The target is UPF0235 protein KC474_07105, from an unclassified member of the Cyanobacteriota.

Target sequence: MIVVRSYKTGALLPVKVVPNSSQSCIDVPEAGDTALRVRVQAVPDKGQANTAVCRLLASVLAVPKQSVVVHRGQTSRQKQIWVSTLTPAQVLEALHAAIGGEGRLVLG

Starting nanobody, numbered sequentially along the chain: QVQLQESGGGLVQAGGSLRLSCATSTHTLSKYVMAWFRQAPGKEREFVAVLGARSGSTDYANSVKNRFTISRDNAKNTVYLQMNSLKPEDTAVYYCAAFLTSSVLISLDGFDNWGQGTQVTVSS

The two are predicted to dock like this:
Amino acid sequence: MIVVRSYKTGALLPVKVVPNSSQSCIDVPEAGDTALRVRVQAVPDKGQANTAVCRLLASVLAVPKQSVVVHRGQTSRQKQIWVSTLTPAQVLEALHAAIGGEGRLVLG
Amino acid sequence: QVQLQESGGGLVQAGGSLRLSCATSTHTLSKYVMAWFRQAPGKEREFVAVLGARSGSTDYANSVKNRFTISRDNAKNTVYLQMNSLKPEDTAVYYCAAFLTSSVLISLDGFDNWGQGTQVTVSS
């Protein structure tokens, strides 16, 4: 179960980062998942992977990249991402639209 | 629409334990995401614990982590909140909430069925 919750004016999204991937994408959530798996092409250098994750999520959520920040887990693959401009329901709606029935979203 | 009724609230000393029950009108309790919320006087309702549909995954507010446990008994169609190491700050009306979904991706804003609440008072 992946739980998106309110935080200040926006939402916290639990994410597990998979760096060094062949493509930048979001995996279809599976039963038992506690975080959304986000794959990025960036190397596991925490600054590069964090930037790539926030950029990808901002694109998927259709929000400015400044509104998507790592709230917790700066040095961990398990992160809490703060989306300052969307409610949890809006985040869910955008993620469901992006993932769809065809599997992962590929950007780039 | 599922009906929800909380029970088990009361007065307890700090450091004590209490178990809340949420009786449900459904025979398919495992199809619902179930949660506990609480509201202290003068404060907004806040999330406490959530139990996922089917898999039974759980999550907790940081303030109650390792002290509270959410569980369910599908045979009795009942959800529980075991509260240990209670503190005066846990004093609130506790609400059971439910949401029917097949998704593993949920929001804590999506609950559309609520009980009437049960009062928990923790004395120092």

All structures and binding outcomes here are computational predictions, and none has been measured experimentally.

## Design 1: Position 108

L108F puts an aromatic ring in place of a leucine in the binder's CDR3. The starting nanobody has no reliable placement on the target, so Leu108 has no known partners. The design underperforms in silico. Its placement is also uncertain, leaving no contacts to explain the result, and the starting sequence remains the parent.

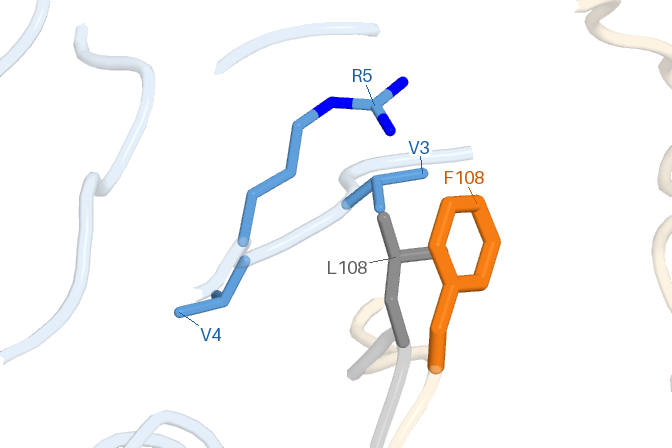
L108F near target Val3, Val4 and Arg5, with the old side chain in gray, the new one in orange and target residues in blue. Here and below, any dashes link polar atoms that lie close in one sampled model; the text follows the consensus of the predictions, so the two can differ.

## Design 2: Position 57

S57M replaces a small polar CDR2 residue, likewise without known partners, with a long hydrophobic one. The mutation is predicted to destabilize the complex and is dropped. No dependable binding mode emerges to show why.

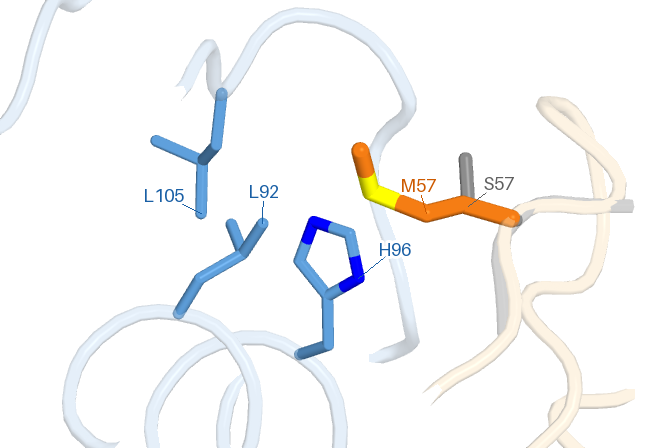
S57M near target Leu92, His96 and Leu105, with the old binder overlaid on the new pose.

## Design 3: Positions 105 and 109

L105N+D109Y makes CDR3 Leu105 polar and exchanges the charge of Asp109 for an aromatic ring. Neither old residue has assignable contacts. The pair underperforms the parent sequence in silico. The pose stays unresolved, and the effects of the two mutations cannot be separated.

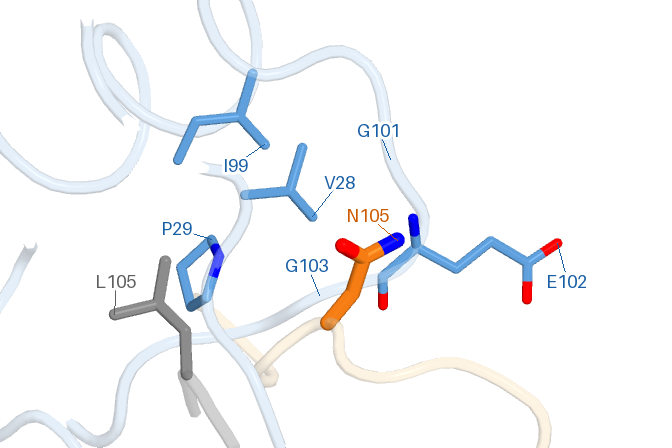
L105N near target Val28, Pro29 and Ile99, with the old binder overlaid on the new pose.

## Design 4: Position 104

V104P introduces a proline into CDR3, at a valine with no established contacts. This is predicted to stabilize the complex greatly, and the design becomes the parent sequence.

A well-defined pose now appears. Pro104 rests against the target loop of Pro29, Glu30 and Ala31, and its backbone hydrogen-bonds to that of target Ile2. Further along CDR3, the backbone pairs with the target's N-terminal strand at Ile2 and Val4. Proline restricts backbone rotation, so it probably holds the loop in a shape suited to this pairing.

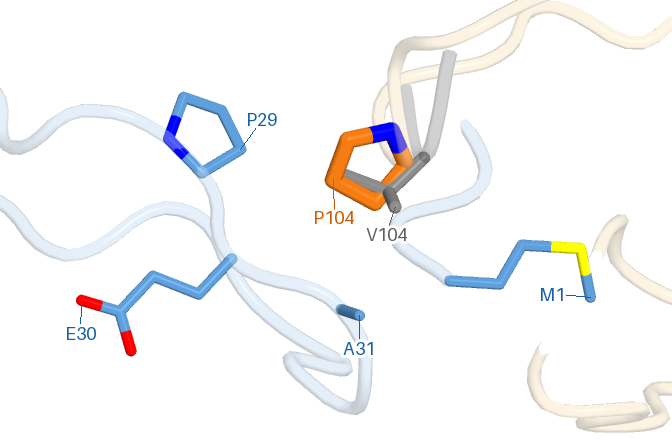
V104P beside target Met1, Pro29, Glu30 and Ala31.

## Design 5: Positions 107 and 108

S107T+L108I puts two beta-branched residues side by side in CDR3. In the parent sequence, Ser107 lies against target Pro88 and Leu92, while Leu108 covers target Val3 and Arg5 and forms a backbone hydrogen bond with Val4. The design underperforms in silico and is set aside.

Thr107 keeps Leu92 and hydrogen-bonds to the Val4 backbone, but Ile108 only grazes Val3 and Val4. Binder Asp109 also loses its hold on target Pro88 and Ala89. Branching close to the backbone may shift this end of the loop, though either mutation could be responsible.

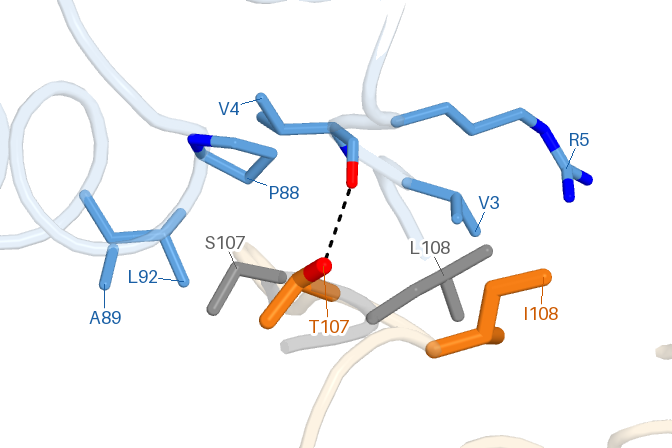
S107T+L108I among target Val3, Val4, Arg5, Pro88, Ala89 and Leu92.

## Design 6: Position 52

G52H adds a side chain to a CDR2 glycine that just brushes target Met1. The design performs about the same in silico, so the parent sequence is kept. His52 does settle against Met1, but added contact with a potentially mobile chain end seems to be worth little.

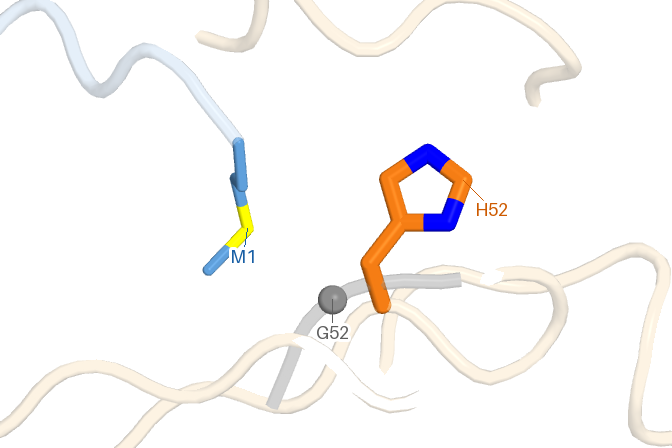
G52H next to target Met1.

## Design 7: Position 105

L105R places a positive charge in CDR3 where Leu105 nestles among target Ile2 and the helix residues Leu92, Leu95 and His96. The mutation is predicted to destabilize the complex severely and is not kept. The binder loses its defined pose, probably because this largely hydrophobic pocket cannot compensate for stripping water from an arginine.

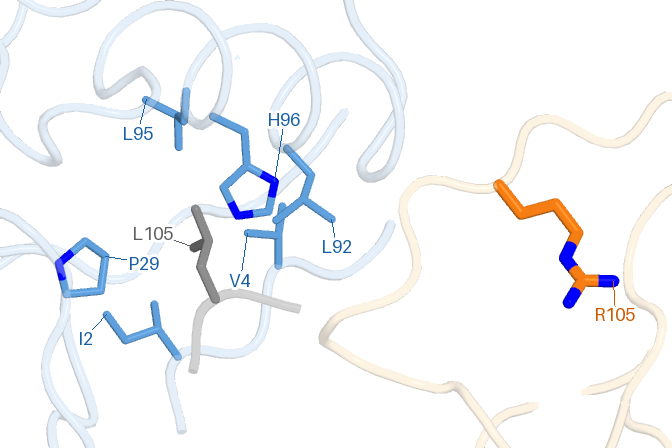
L105R overlaid on the parent's pose, among target Ile2, Pro29, Leu92, Leu95 and His96.

## Design 8: Positions 52 and 105

G52Y+L105F installs aromatic rings at Gly52, on the fringe of target Met1, and at Leu105, in the pocket between target Ile2 and the helix. In silico, the design underperforms by a wide margin, and no reliable pose survives. Since position 52 accepts histidine, the likelier cause is a phenylalanine too bulky for the pocket, but neither mutation is tested alone.

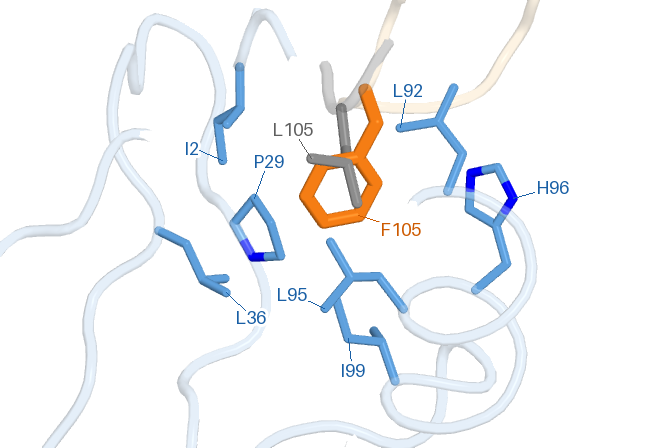
L105F among target Ile2, Pro29, Leu36, Leu92, Leu95, His96 and Ile99.

## Design 9: Positions 104, 107 and 109

P104V+S107M+D109L restores the original valine and makes two polar CDR3 residues hydrophobic. Pro104 meets the target's Pro29 loop, Ser107 touches target Pro88 and Leu92, and Asp109 lies against target Pro88 and Ala89, hydrogen-bonding to the Ala89 backbone. Together the mutations are predicted to destabilize the complex greatly.

The placement becomes uncertain again. Losing the proline could be enough, given design 4. Leucine also cannot supply the side-chain hydrogen bond that aspartate offers near the start of a helix.

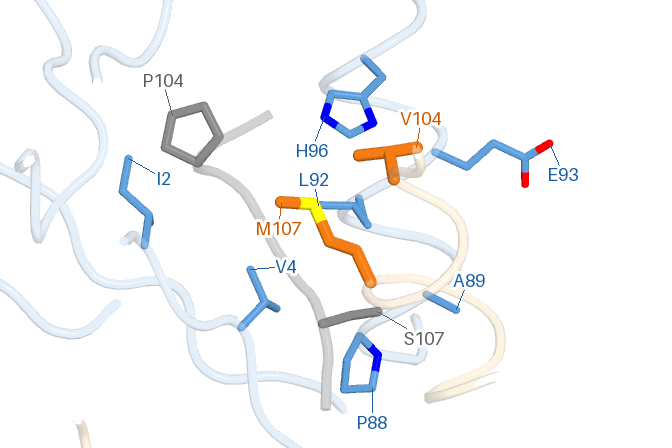
P104V and S107M overlaid on the parent's pose, near target Ile2, Val4, Pro88, Leu92 and His96.

## Design 10: Position 105

L105V shortens the binder side chain that reaches target Ile2, Leu92, Leu95 and His96. The design underperforms in silico, so leucine stays.

Val105 keeps Ile2 and Leu92 and picks up Pro29, but no longer reaches Leu95 or His96. Binder Ser107 also loses target Leu92, and Asp109 no longer rests against Ala89. Valine appears to have suitable chemistry but too little length to fill the pocket.

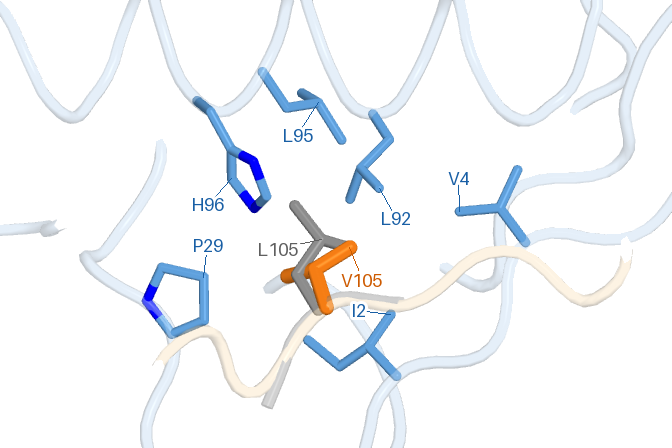
L105V among target Ile2, Pro29, Leu92, Leu95 and His96.

## Design 11: Position 106

I106V trims a methyl group from a CDR3 residue that contacts target Met1 and Val3 and pairs through its backbone with Ile2 and Val4. The mutation is predicted to stabilize the complex and joins the parent sequence.

Val106 gives up Val3 but retains Met1 and the backbone pairing, while binder Leu105 gains contact with target Pro29. The smaller side chain, still well suited to a strand, may let the loop seat more comfortably.

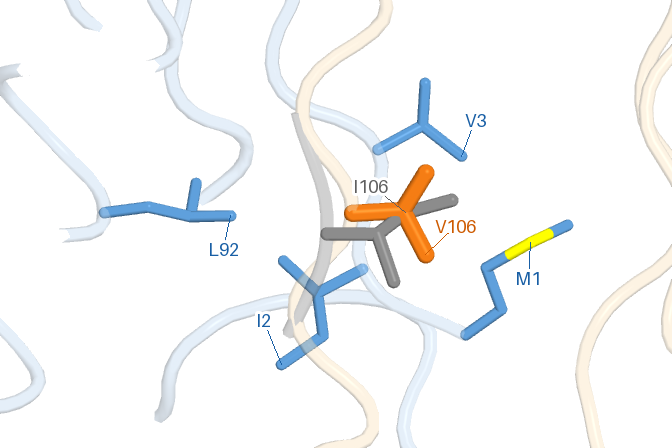
I106V beside target Met1, Ile2, Val3 and Leu92.

## Design 12: Positions 59, 103 and 104

D59W+S103Y+P104Y brings in three large aromatic residues. Asp59 in CDR2 forms a salt bridge with target Arg5. In CDR3, Ser103 hydrogen-bonds to target His96, and Pro104 contacts target Pro29 and Glu30 while bonding to the Ile2 backbone. This design heavily underperforms in silico and is discarded.

It has no dependable pose. A charge pair, a small hydrogen-bonding residue and the proline's constraint all go at once, so the cost of each is unknown.

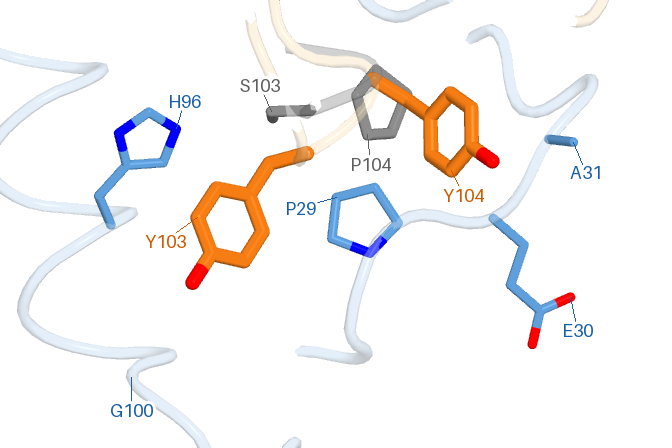
P104Y and S103Y near target Pro29, Glu30, Ala31, His96 and Gly100.

## Design 13: Position 106

V106D puts a carboxylate on the binder residue that touches target Met1 and pairs with the Ile2 and Val4 backbone. The complex is predicted to be strongly destabilized, and valine is retained. The binder can no longer be placed with confidence. Aspartate is a poor strand former and would sit in nonpolar surroundings, both of which plausibly disrupt the pairing.

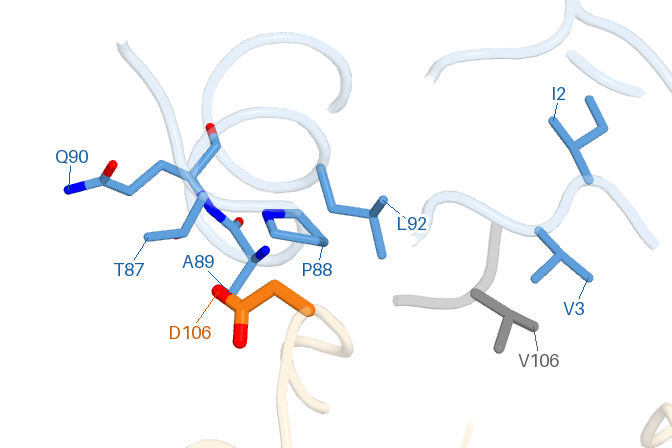
V106D overlaid on the parent's pose, near target Ile2, Val3, Pro88 and Leu92.

## Design 14: Positions 55 and 105

S55R+L105R adds arginines at CDR2 Ser55, which skims target Ala31, and CDR3 Leu105, now enclosed by target Ile2, Pro29, Leu92, Leu95 and His96. The pair falls far behind, underperforming in silico and losing the defined pose. L105R alone does the same in design 7, so charge in the pocket is probably a sufficient explanation, and little can be learned about S55R.

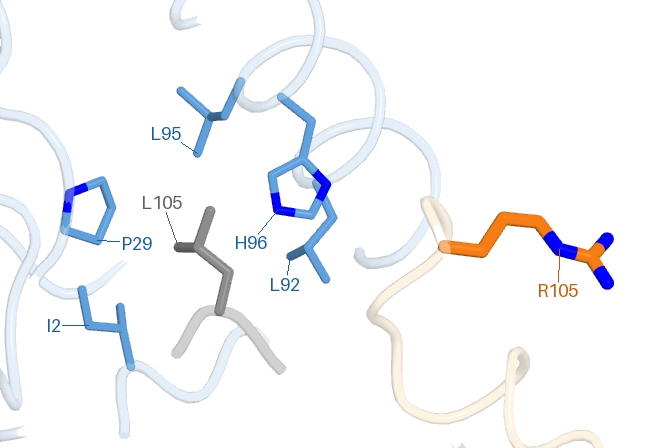
L105R overlaid on the parent's pose, beside target Ile2, Pro29, Leu92, Leu95 and His96.

## Design 15: Positions 52, 102 and 105

G52N+S102K+L105I changes Gly52, which lightly touches target Met1, Ser102 in CDR3, which has no persistent target contact, and Leu105 in the pocket. The design outperforms the parent sequence in silico, and all three mutations are carried forward.

Ile105 holds target Ile2, Pro29, Leu92 and Leu95 but releases His96. Unlike valine, it still reaches Leu95. Asn52 only brushes Met1 and Lys102 finds no lasting partner, while binder Ser57 gains a hydrogen bond to the Met1 backbone. Isoleucine may combine adequate reach with a preference for strand geometry, but the gain cannot be assigned to any one mutation.

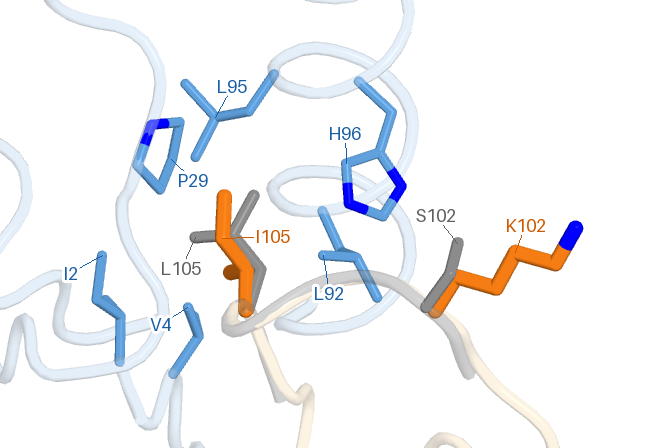
L105I and S102K, with target Ile2, Val4, Pro29, Leu92, Leu95 and His96.

## Design 16: Positions 54 and 99

R54S+F99Q replaces an arginine in CDR2 and a phenylalanine in CDR3 with smaller, neutral polar residues. Neither old side chain contacts the target consistently. The pair is predicted to stabilize the complex, making this the new parent sequence. Ser54 and Gln99 also lack steady partners, so the contacts do not explain the gain. An indirect effect on loop shape is possible.

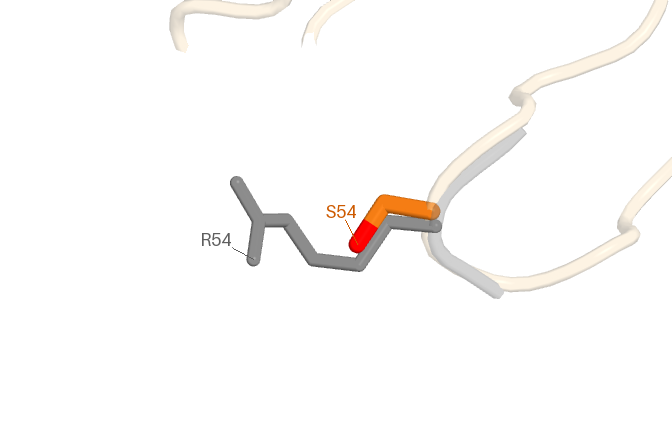
R54S, with no target residue close enough to be drawn.

## Design 17: Position 57

S57N lengthens the CDR2 residue that lies against target Met1 and hydrogen-bonds to its backbone. Predicted stability is essentially unchanged, and serine stays. Asn57 bonds to the backbone of target Ala31 instead, apparently trading one polar contact for another of similar value.

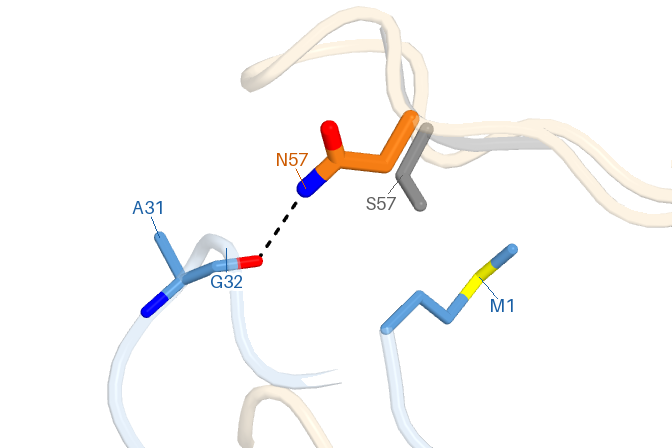
S57N near target Met1, Ala31 and Gly32.

## Design 18: Positions 105 and 107

I105D+S107T puts a negative charge where binder Ile105 meets target Ile2, Pro29, Leu92 and Leu95, and adds a methyl group to Ser107, beside target Pro88 and Leu92. The design underperforms drastically in silico and is not kept. Its pose is no longer reliable. Thr107 is compatible with a defined pose in design 5, so aspartate in the hydrophobic pocket is the more likely cause.

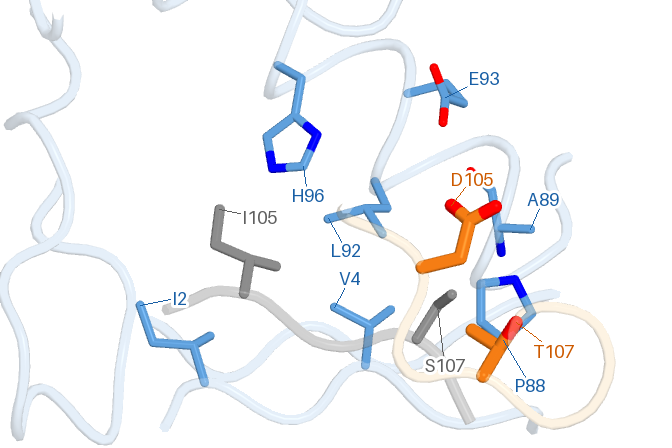
I105D+S107T overlaid on the parent's pose, near target Ile2, Val4, Pro88, Leu92 and His96.

## What the target favors

The best design overall is design 16, which carries G52N+R54S+F99Q+S102K+V104P+L105I+I106V. It far outperforms the starting nanobody in silico and has a confidently predicted interface.

Final sequence: QVQLQESGGGLVQAGGSLRLSCATSTHTLSKYVMAWFRQAPGKEREFVAVLNASSGSTDYANSVKNRFTISRDNAKNTVYLQMNSLKPEDTAVYYCAAQLTKSPIVSLDGFDNWGQGTQVTVSS

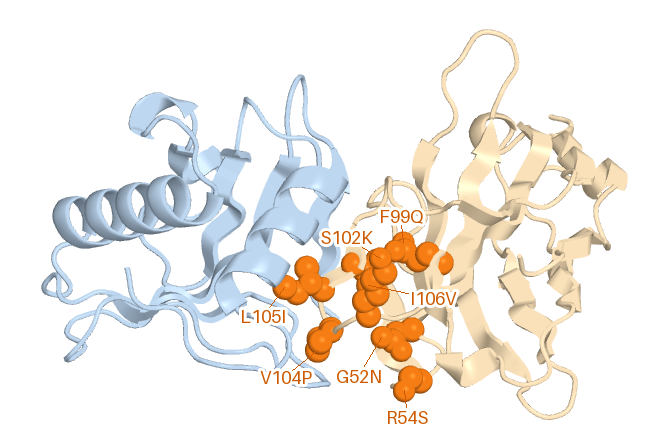
The final complex, with the target in pale blue, the binder in pale orange and side chains that differ from the start as orange spheres.

The predictions favor a CDR3 that runs along the target's N-terminal strand, with binder residues 104, 106 and 108 pairing through their backbones with target Ile2 and Val4. Proline at 104, against the target's Pro29 loop, is the mutation that establishes this pose. Position 105 calls for a medium-sized aliphatic side chain, leucine or isoleucine, that reaches target Leu95 in the pocket shared with Ile2, Pro29 and Leu92. Position 106 suits a compact hydrophobic residue, with valine preferred to isoleucine.

Around this core, the favored designs keep Leu108 over target Val3 and Arg5, and small polar residues along the helix: Ser103 at His96, Ser107 at Pro88 and Leu92, and Asp109 at the Ala89 backbone. In CDR2, Asp59 pairs with target Arg5, while Val50 and Ser57 contact Met1. Positions 52 and 57 tolerate some variation, but the individual importance of the other supporting residues is not established.

The predictions argue most clearly against charge at 105, aspartate at 106 and loss of Pro104. Valine at 105 appears too short. Aromatic residues at 103 to 105 and beta-branching at 107 and 108 also warrant caution, though the evidence against them comes only from combined mutations.